Scientist: The target is a nucleotidyltransferase from Saganbacteria: MIYKDVFRALAKKKVRYLVIGGVAVNLYGFARTTLDLDLVIALDQNNRTQFYQTMRTLGFKSKKPALAKKLVCGEISPGKTRVVSFYRDEFELIDVFIQSPLNFEKAFNTRKTFRSEGLSIPTVSYTELLAMKKASGRDQDLIDIGYLKKIYLGNKNEK

The starting design is a 67-residue minibinder: MTEKEFEKELNQVGKEFLEKQGIKVKINPNGEGIFYPESFASLPLEIIFQYWEVQYNFKRRVRRRER

Predicted structure:
Amino acid sequence: MIYKDVFRALAKKKVRYLVIGGVAVNLYGFARTTLDLDLVIALDQNNRTQFYQTMRTLGFKSKKPALAKKLVCGEISPGKTRVVSFYRDEFELIDVFIQSPLNFEKAFNTRKTFRSEGLSIPTVSYTELLAMKKASGRDQDLIDIGYLKKIYLGNKNEK
Amino acid sequence: MTEKEFEKELNQVGKEFLEKQGIKVKINPNGEGIFYPESFASLPLEIIFQYWEVQYNFKRRVRRRER
Repeated sequence: MIYKDVFRALAKKKVRYLVIGGVAVNLYGFARTTLDLDLVIALDQNNRTQFYQTMRTLGFKSKKPALAKKLVCGEISPGKTRVVSFYRDEFELIDVFIQSPLNFEKAFNTRKTFRSEGLSIPTVSYTELLAMKKASGRDQDLIDIGYLKKIYLGNKNEK
Repeated sequence: MTEKEFEKELNQVGKEFLEKQGIKVKINPNGEGIFYPESFASLPLEIIFQYWEVQYNFKRRVRRRER
């Protein structure tokens, strides 16, 4: 499974994070094309440092490595930068939010954890995922909202 | 191959995988998604993981050939 080593490593290092975006949409059961992993993390210094070190150990790189390190680890003001991108093999992209798009502690306390193959994948709640997509409002976000709601109602009616 | 053509083929690979699992899906006319015509039940995680793997391996094969 793609990103299996990422999920395993983040759990082993006790990094506090939540899966959002298209991978979260897939985990909730809408199998649209997505290969980029979007993450929010707790922004305390220890968690930021552990996250960055985990990405480096897994072989992920950034376009401006020194700046990316400072931004992720909180060593410099982020200015308008909200996301730092990590890539591996041109085909794996991880975007991490360095300015939280949600209340992390609340979202983490209400998270849904998808479990399989000895992995735990902490993901924003269904409600939080919908709220984030409504706030973003791009064409794909509106499509995702429509299918996620239909999937949710379909699950309810099948039971 | 253009980016649009690549994305359409990637979506077609995903569709064919899901159909082999007995899941009927369609691709949106613009090539930007998959939907379930008669049922909106969530897919099992194991199927989602295999779906990711199939699409990733196709993307990796095609991009390598075009480098």

How does it sit?

Colleague: Its second helix supplies most of the interface. There, Trp52 lies against target Met1, Ile2, Val23, Asn26 and Leu27, while Tyr51 meets the target loop from Ala31 to Thr33. The binder's first helix also reaches Thr33, and its connecting loop touches target Phe30, Tyr147 and Ile151. These structures and all the shifts in binding are computed, not measured.

Scientist: What happens with Glu32 to Asn in the binder?

Colleague: The prediction is essentially unchanged, so the parent sequence, our best so far, stays. Neither side chain at this loop position keeps contact with the target. A salt bridge appears between binder Arg63 and target Glu90, without evident benefit.

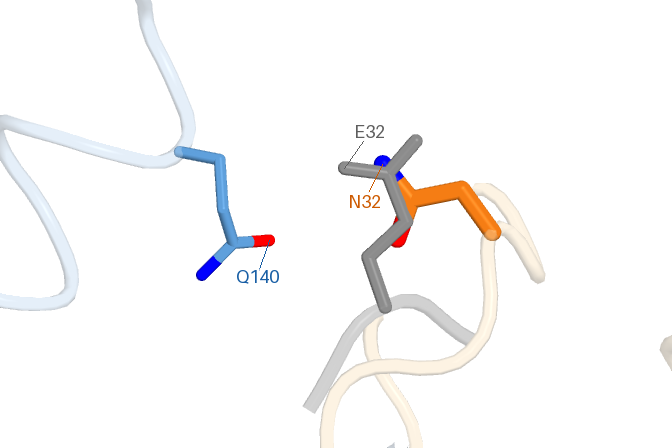
Glu32 to Asn near target Gln140, with the old side chain gray, the new one orange and target residues blue. The close-ups each come from a single predicted structure, whose polar contacts are dashed; the text counts only contacts that most of the models share.

Scientist: And Phe49 to Met together with Tyr56 to His?

Colleague: That variant comes out ahead in the prediction and becomes the parent sequence. Both positions are in the second helix. Met49 keeps target Met1 and trades Ile121 for Lys4 and Leu119. His56 keeps target Ile2, leaves Phe91 and Glu92, and hydrogen-bonds to Tyr3 and the Leu35 backbone. Those bonds may help, but neither change can be credited alone.

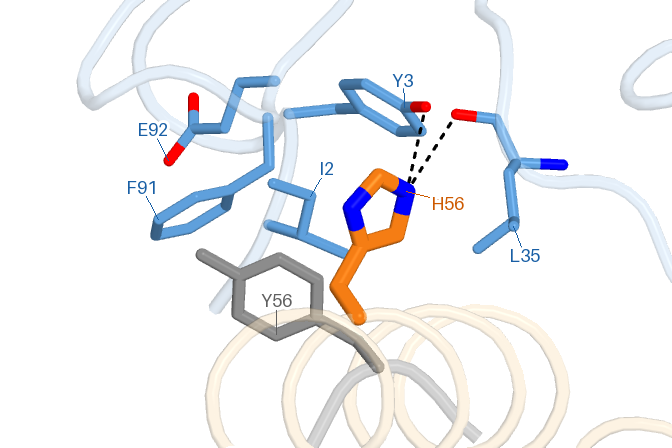
Tyr56 to His among target Ile2, Tyr3, Leu35, Phe91 and Glu92.

Scientist: What about Trp52 to Leu?

Colleague: It is expected to be a far weaker binder. Tryptophan spans target Tyr3, Val23, Asn26 and Leu27 and hydrogen-bonds to Asn26, whereas leucine reaches only Val23. The smaller side chain probably leaves this site underfilled, and it has no hydrogen-bond donor.

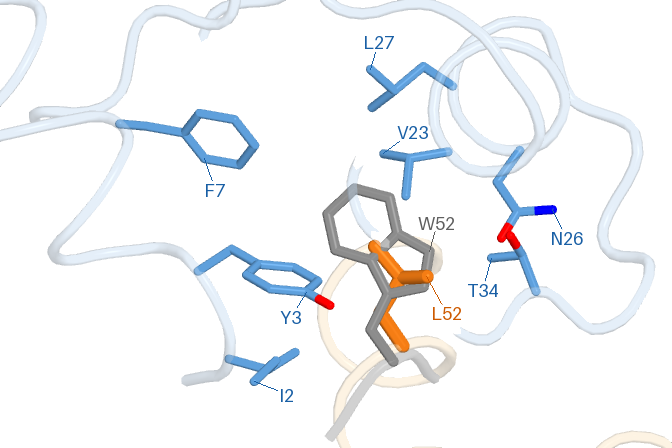
Trp52 to Leu beside target Tyr3, Val23, Asn26 and Leu27.

Scientist: How does Leu10 to Gln fare, paired with Arg67 to His?

Colleague: The pair comes out behind in the prediction. In the first helix, Gln10 still touches target Thr33 and Leu35, though it is more polar than leucine. At the binder's tail, His67 loses arginine's salt bridge to target Glu90. Either change could be responsible, and neither is kept.

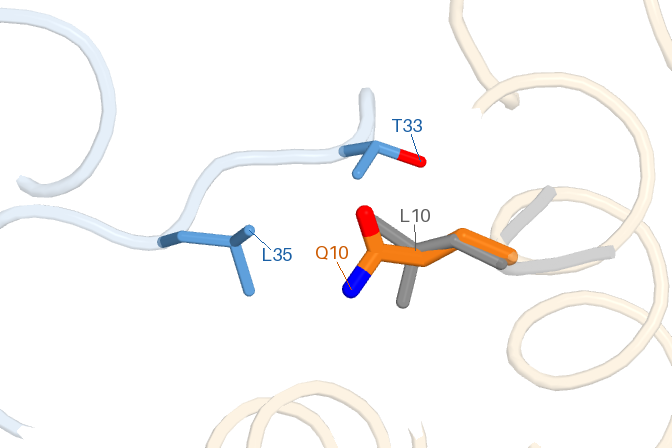
Leu10 to Gln beside target Thr33 and Leu35.

Scientist: What does His56 to Trp do?

Colleague: A weaker binder is expected. Tryptophan lies against target Ile2, Tyr3, Leu35, Phe91 and Glu92, but gives up histidine's hydrogen bonds to Tyr3 and the Leu35 backbone. That suggests well-placed polar atoms matter more here than a broad ring.

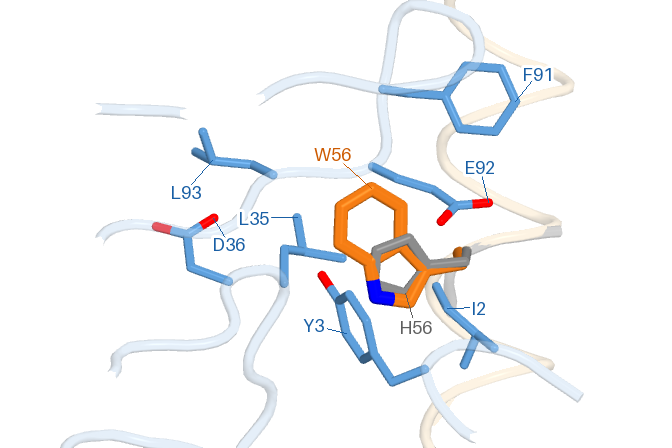
His56 to Trp among target Ile2, Tyr3, Leu35, Phe91 and Glu92.

Scientist: And Phe6 to Tyr, in the first helix?

Colleague: This one falls behind in the prediction. Phenylalanine rests on target Leu35, while tyrosine finds no lasting contact. The added hydroxyl may be poorly suited to that nonpolar neighbour.

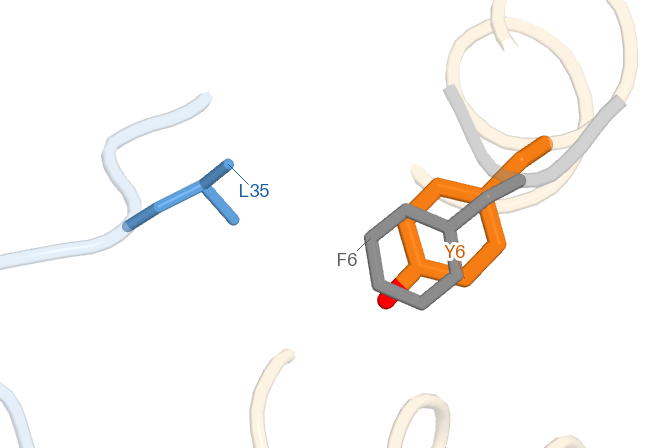
Phe6 to Tyr near target Leu35.

Scientist: What follows from Tyr51 to Met?

Colleague: It is expected to bind more weakly. Tyrosine lies along target Ala31 and Arg32 and hydrogen-bonds to the backbone from Ala31 to Thr33. Methionine retains only the packing with Ala31, and binder Phe6 and Leu10 lose target Leu35. A flexible chain may support this loop less well than a flat ring.

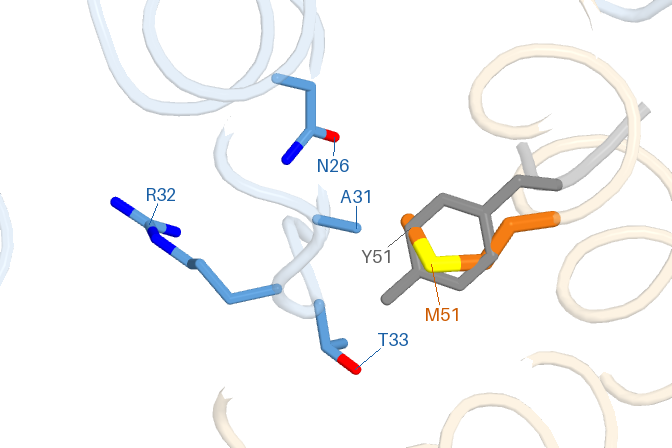
Tyr51 to Met beside target Asn26, Ala31, Arg32 and Thr33.

Scientist: Suppose Pro37 to Ser comes with Glu53 to Phe?

Colleague: Together they come out behind in the prediction. In the binder's loop, proline's contact with target Phe30 gives way to serine merely grazing Gly29 and Ile151. In the second helix, Phe53 still meets target Ile2 but loses Met1 and glutamate's hydrogen bond to the Ile2 backbone. The two effects cannot be separated.

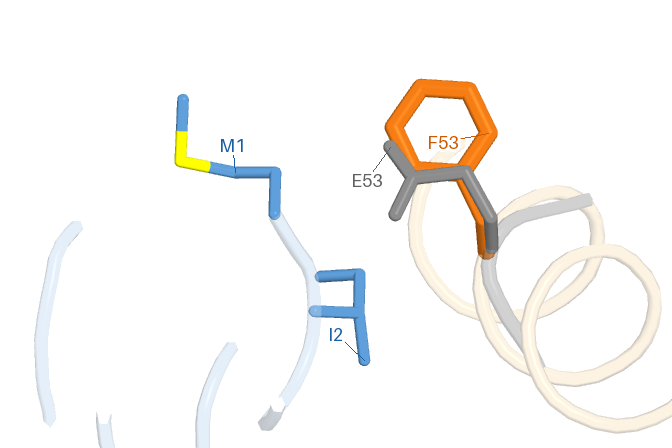
Glu53 to Phe beside target Met1 and Ile2.

Scientist: How about Leu45 to Val?

Colleague: The prediction puts it behind the parent sequence. Both side chains reach from the second helix to target Phe114, Arg115 and Ser116, but only leucine extends to Ile121. Valine's shorter reach and lower preference for helices are plausible causes.

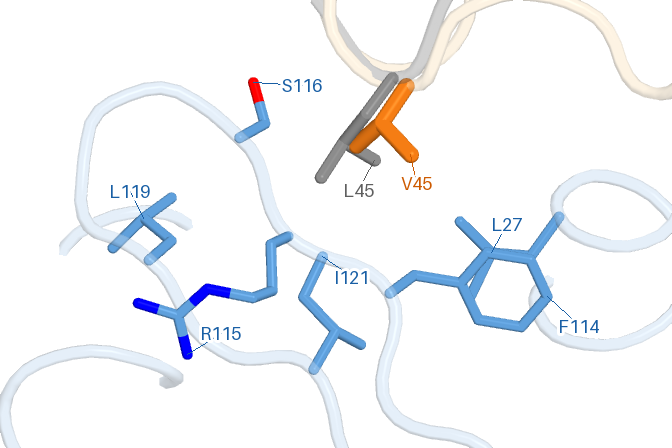
Leu45 to Val near target Phe114, Arg115, Ser116 and Ile121.

Scientist: And Arg63 to Ile?

Colleague: That is expected to be a stronger binder, and it becomes the parent sequence. Near the end of the second helix, arginine's hydrogen bond to the target Glu90 backbone is replaced by packing against Glu90 and Phe91. Binder His56 also gains packing with target Tyr3 and Phe91. A compact hydrophobic side chain seems to suit the Phe91 ring.

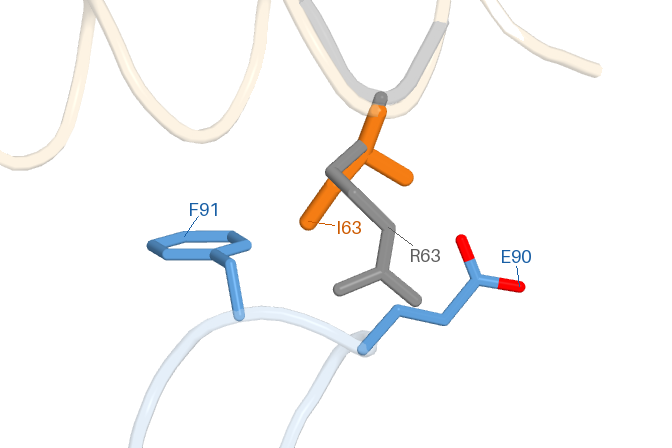
Arg63 to Ile beside target Glu90 and Phe91.

Scientist: What does Phe35 to Pro do?

Colleague: It comes out about level in the prediction and is not carried forward. This loop position loses its contact with target Ala31 and gains none, so that contact appears dispensable.

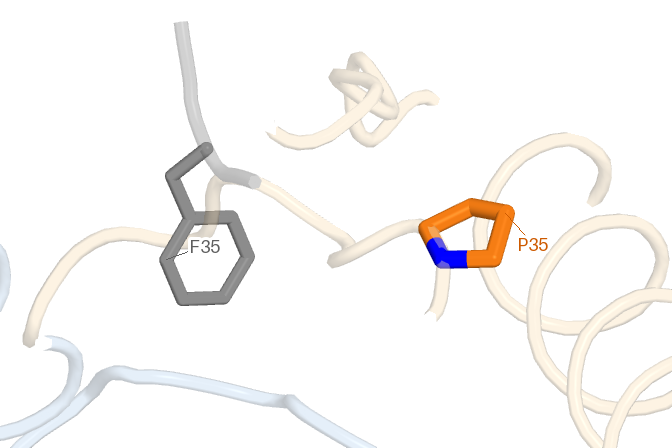
Phe35 to Pro, with the old binder laid onto the new pose and no target residue close enough to draw.

Scientist: And Leu43 to Arg?

Colleague: Predicted binding is much the same, so the parent sequence stands. Leucine in this loop only brushes target Ala31, and arginine has no stable partner on the target. Nearby, binder Phe40 exchanges target Ile151 for Asn26 and a backbone hydrogen bond with Gly29, with no clear net effect.

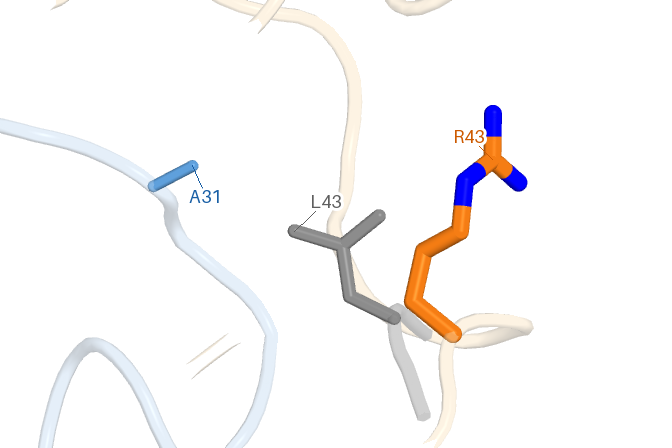
Leu43 to Arg near target Ala31.

Scientist: What about Leu10 to Arg?

Colleague: It comes out far behind in the prediction. Arginine still touches target Thr33 and Leu35 and even adds a hydrogen bond to Thr33, so its own contacts do not explain the drop. Placing a charge beside Leu35 may be costly. Elsewhere, binder Leu18, Phe40 and Tyr51 lose packing with target Ala31, Ile151 and Arg32, respectively.

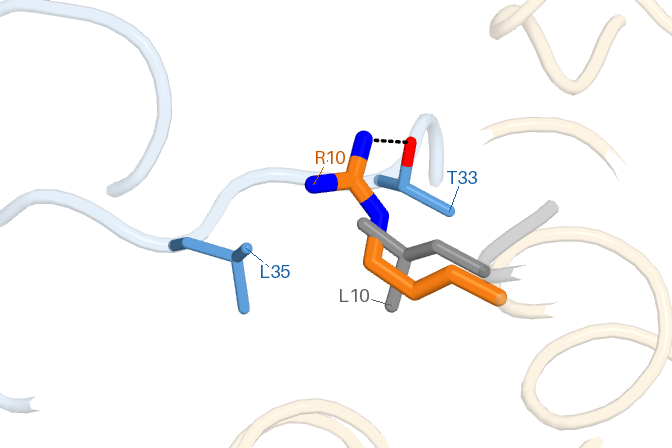
Leu10 to Arg beside target Thr33 and Leu35.

Scientist: How does Ser42 to Trp fare?

Colleague: The variant is expected to be a weaker binder. In the current parent sequence, this loop serine has no persistent target contact. Tryptophan meets target Tyr28 and Asn155 and hydrogen-bonds to Asn155. Those gains leave the outcome unexplained.

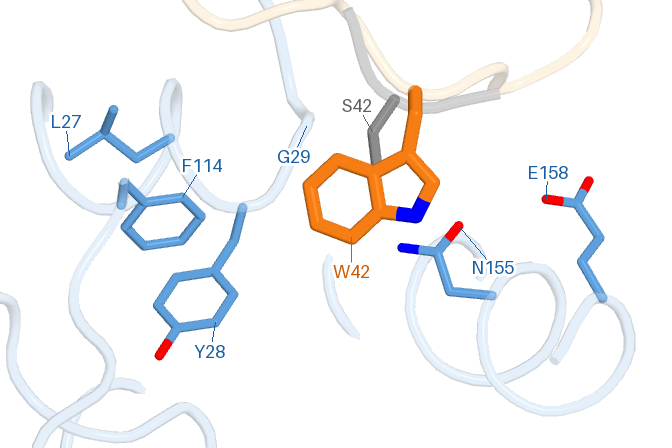
Ser42 to Trp near target Leu27, Tyr28, Gly29 and Asn155.

Scientist: And Tyr51 to Phe?

Colleague: The two are roughly tied in the prediction, and tyrosine stays. Phenylalanine loses the hydrogen bonds to the target backbone but still covers Ala31, Arg32 and Thr33, and adds Asn26. Set beside the methionine variant, this suggests that the ring matters more than the hydroxyl.

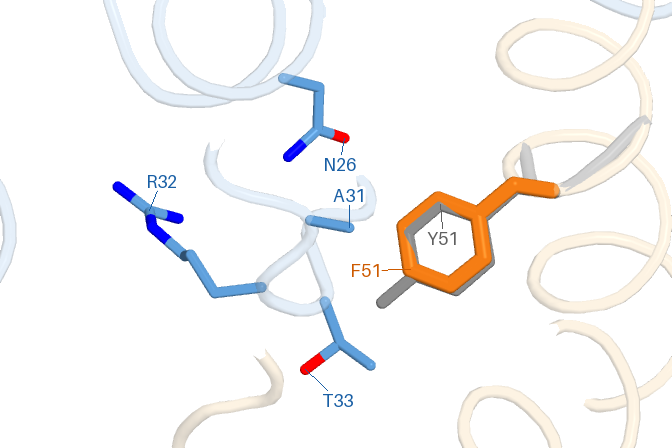
Tyr51 to Phe beside target Asn26, Ala31, Arg32 and Thr33.

Scientist: What happens with Gly14 to Ala?

Colleague: It comes out ahead in the prediction and becomes the parent sequence. Both residues only graze target Thr33, and binder Asn11 loses its hydrogen bond to that threonine, so contacts do not account for the gain. Alanine may steady the first helix, since it favors helical structure more than glycine does.

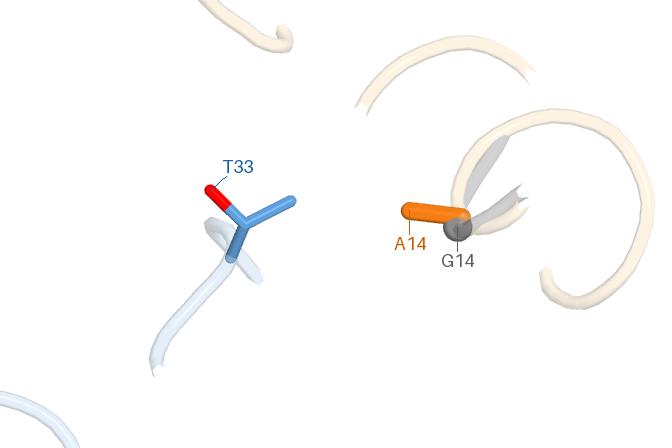
Gly14 to Ala near target Thr33.

Scientist: And Arg64 to Asn?

Colleague: No real difference is predicted, so the change is left out. At this second-helix position, a glancing contact with target Glu90 becomes an equally light one with Phe91. Binder His56 loses packing against target Tyr3, apparently at little cost.

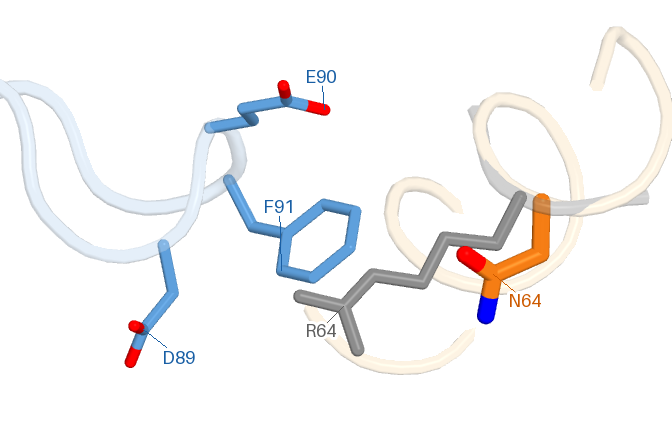
Arg64 to Asn near target Asp89, Glu90 and Phe91.

Scientist: Which design is best overall?

Colleague: The one carrying Gly14 to Ala, Phe49 to Met, Tyr56 to His and Arg63 to Ile. It is expected to be a far stronger binder than the starting design, and its interface is modelled with confidence. Its sequence is: MTEKEFEKELNQVAKEFLEKQGIKVKINPNGEGIFYPESFASLPLEIIMQYWEVQHNFKRRVIRRER

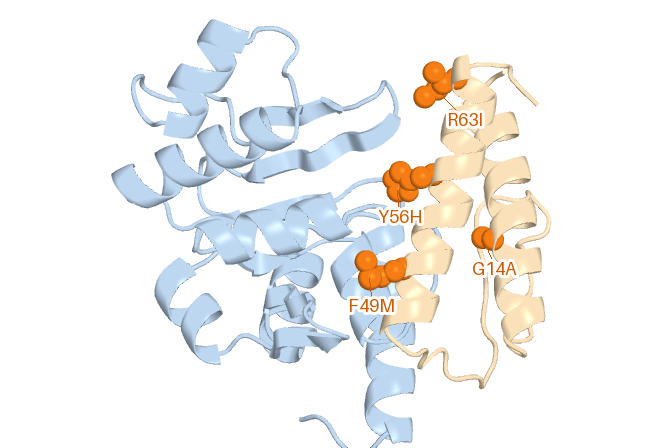
The whole final complex, with the target pale blue, the binder pale orange and side chains that differ from the start as orange spheres.

Scientist: So what does this target want from a binder?

Colleague: The predictions favor a helix that sets Trp52 against target Tyr3, Val23, Asn26 and Leu27, with an aromatic ring at position 51 along the target's Ala31 to Thr33 loop. They favor Leu45 reaching target Ile121, and a hydrophobic Ile63 beside target Phe91. His56, hydrogen-bonded to target Tyr3 and Leu35, does well in combination with Met49. In the binder's first helix, they favor nonpolar Phe6 and Leu10 against target Leu35, and alanine over glycine at position 14.

Binder positions 32, 35, 43 and 64 tolerate the changes tried. The predictions argue most strongly against shrinking Trp52 or putting arginine at position 10. They also disfavor shortening Leu45, removing the ring at 51, adding a hydroxyl at 6, and placing tryptophan at 42 or 56, even though it touches more of the target.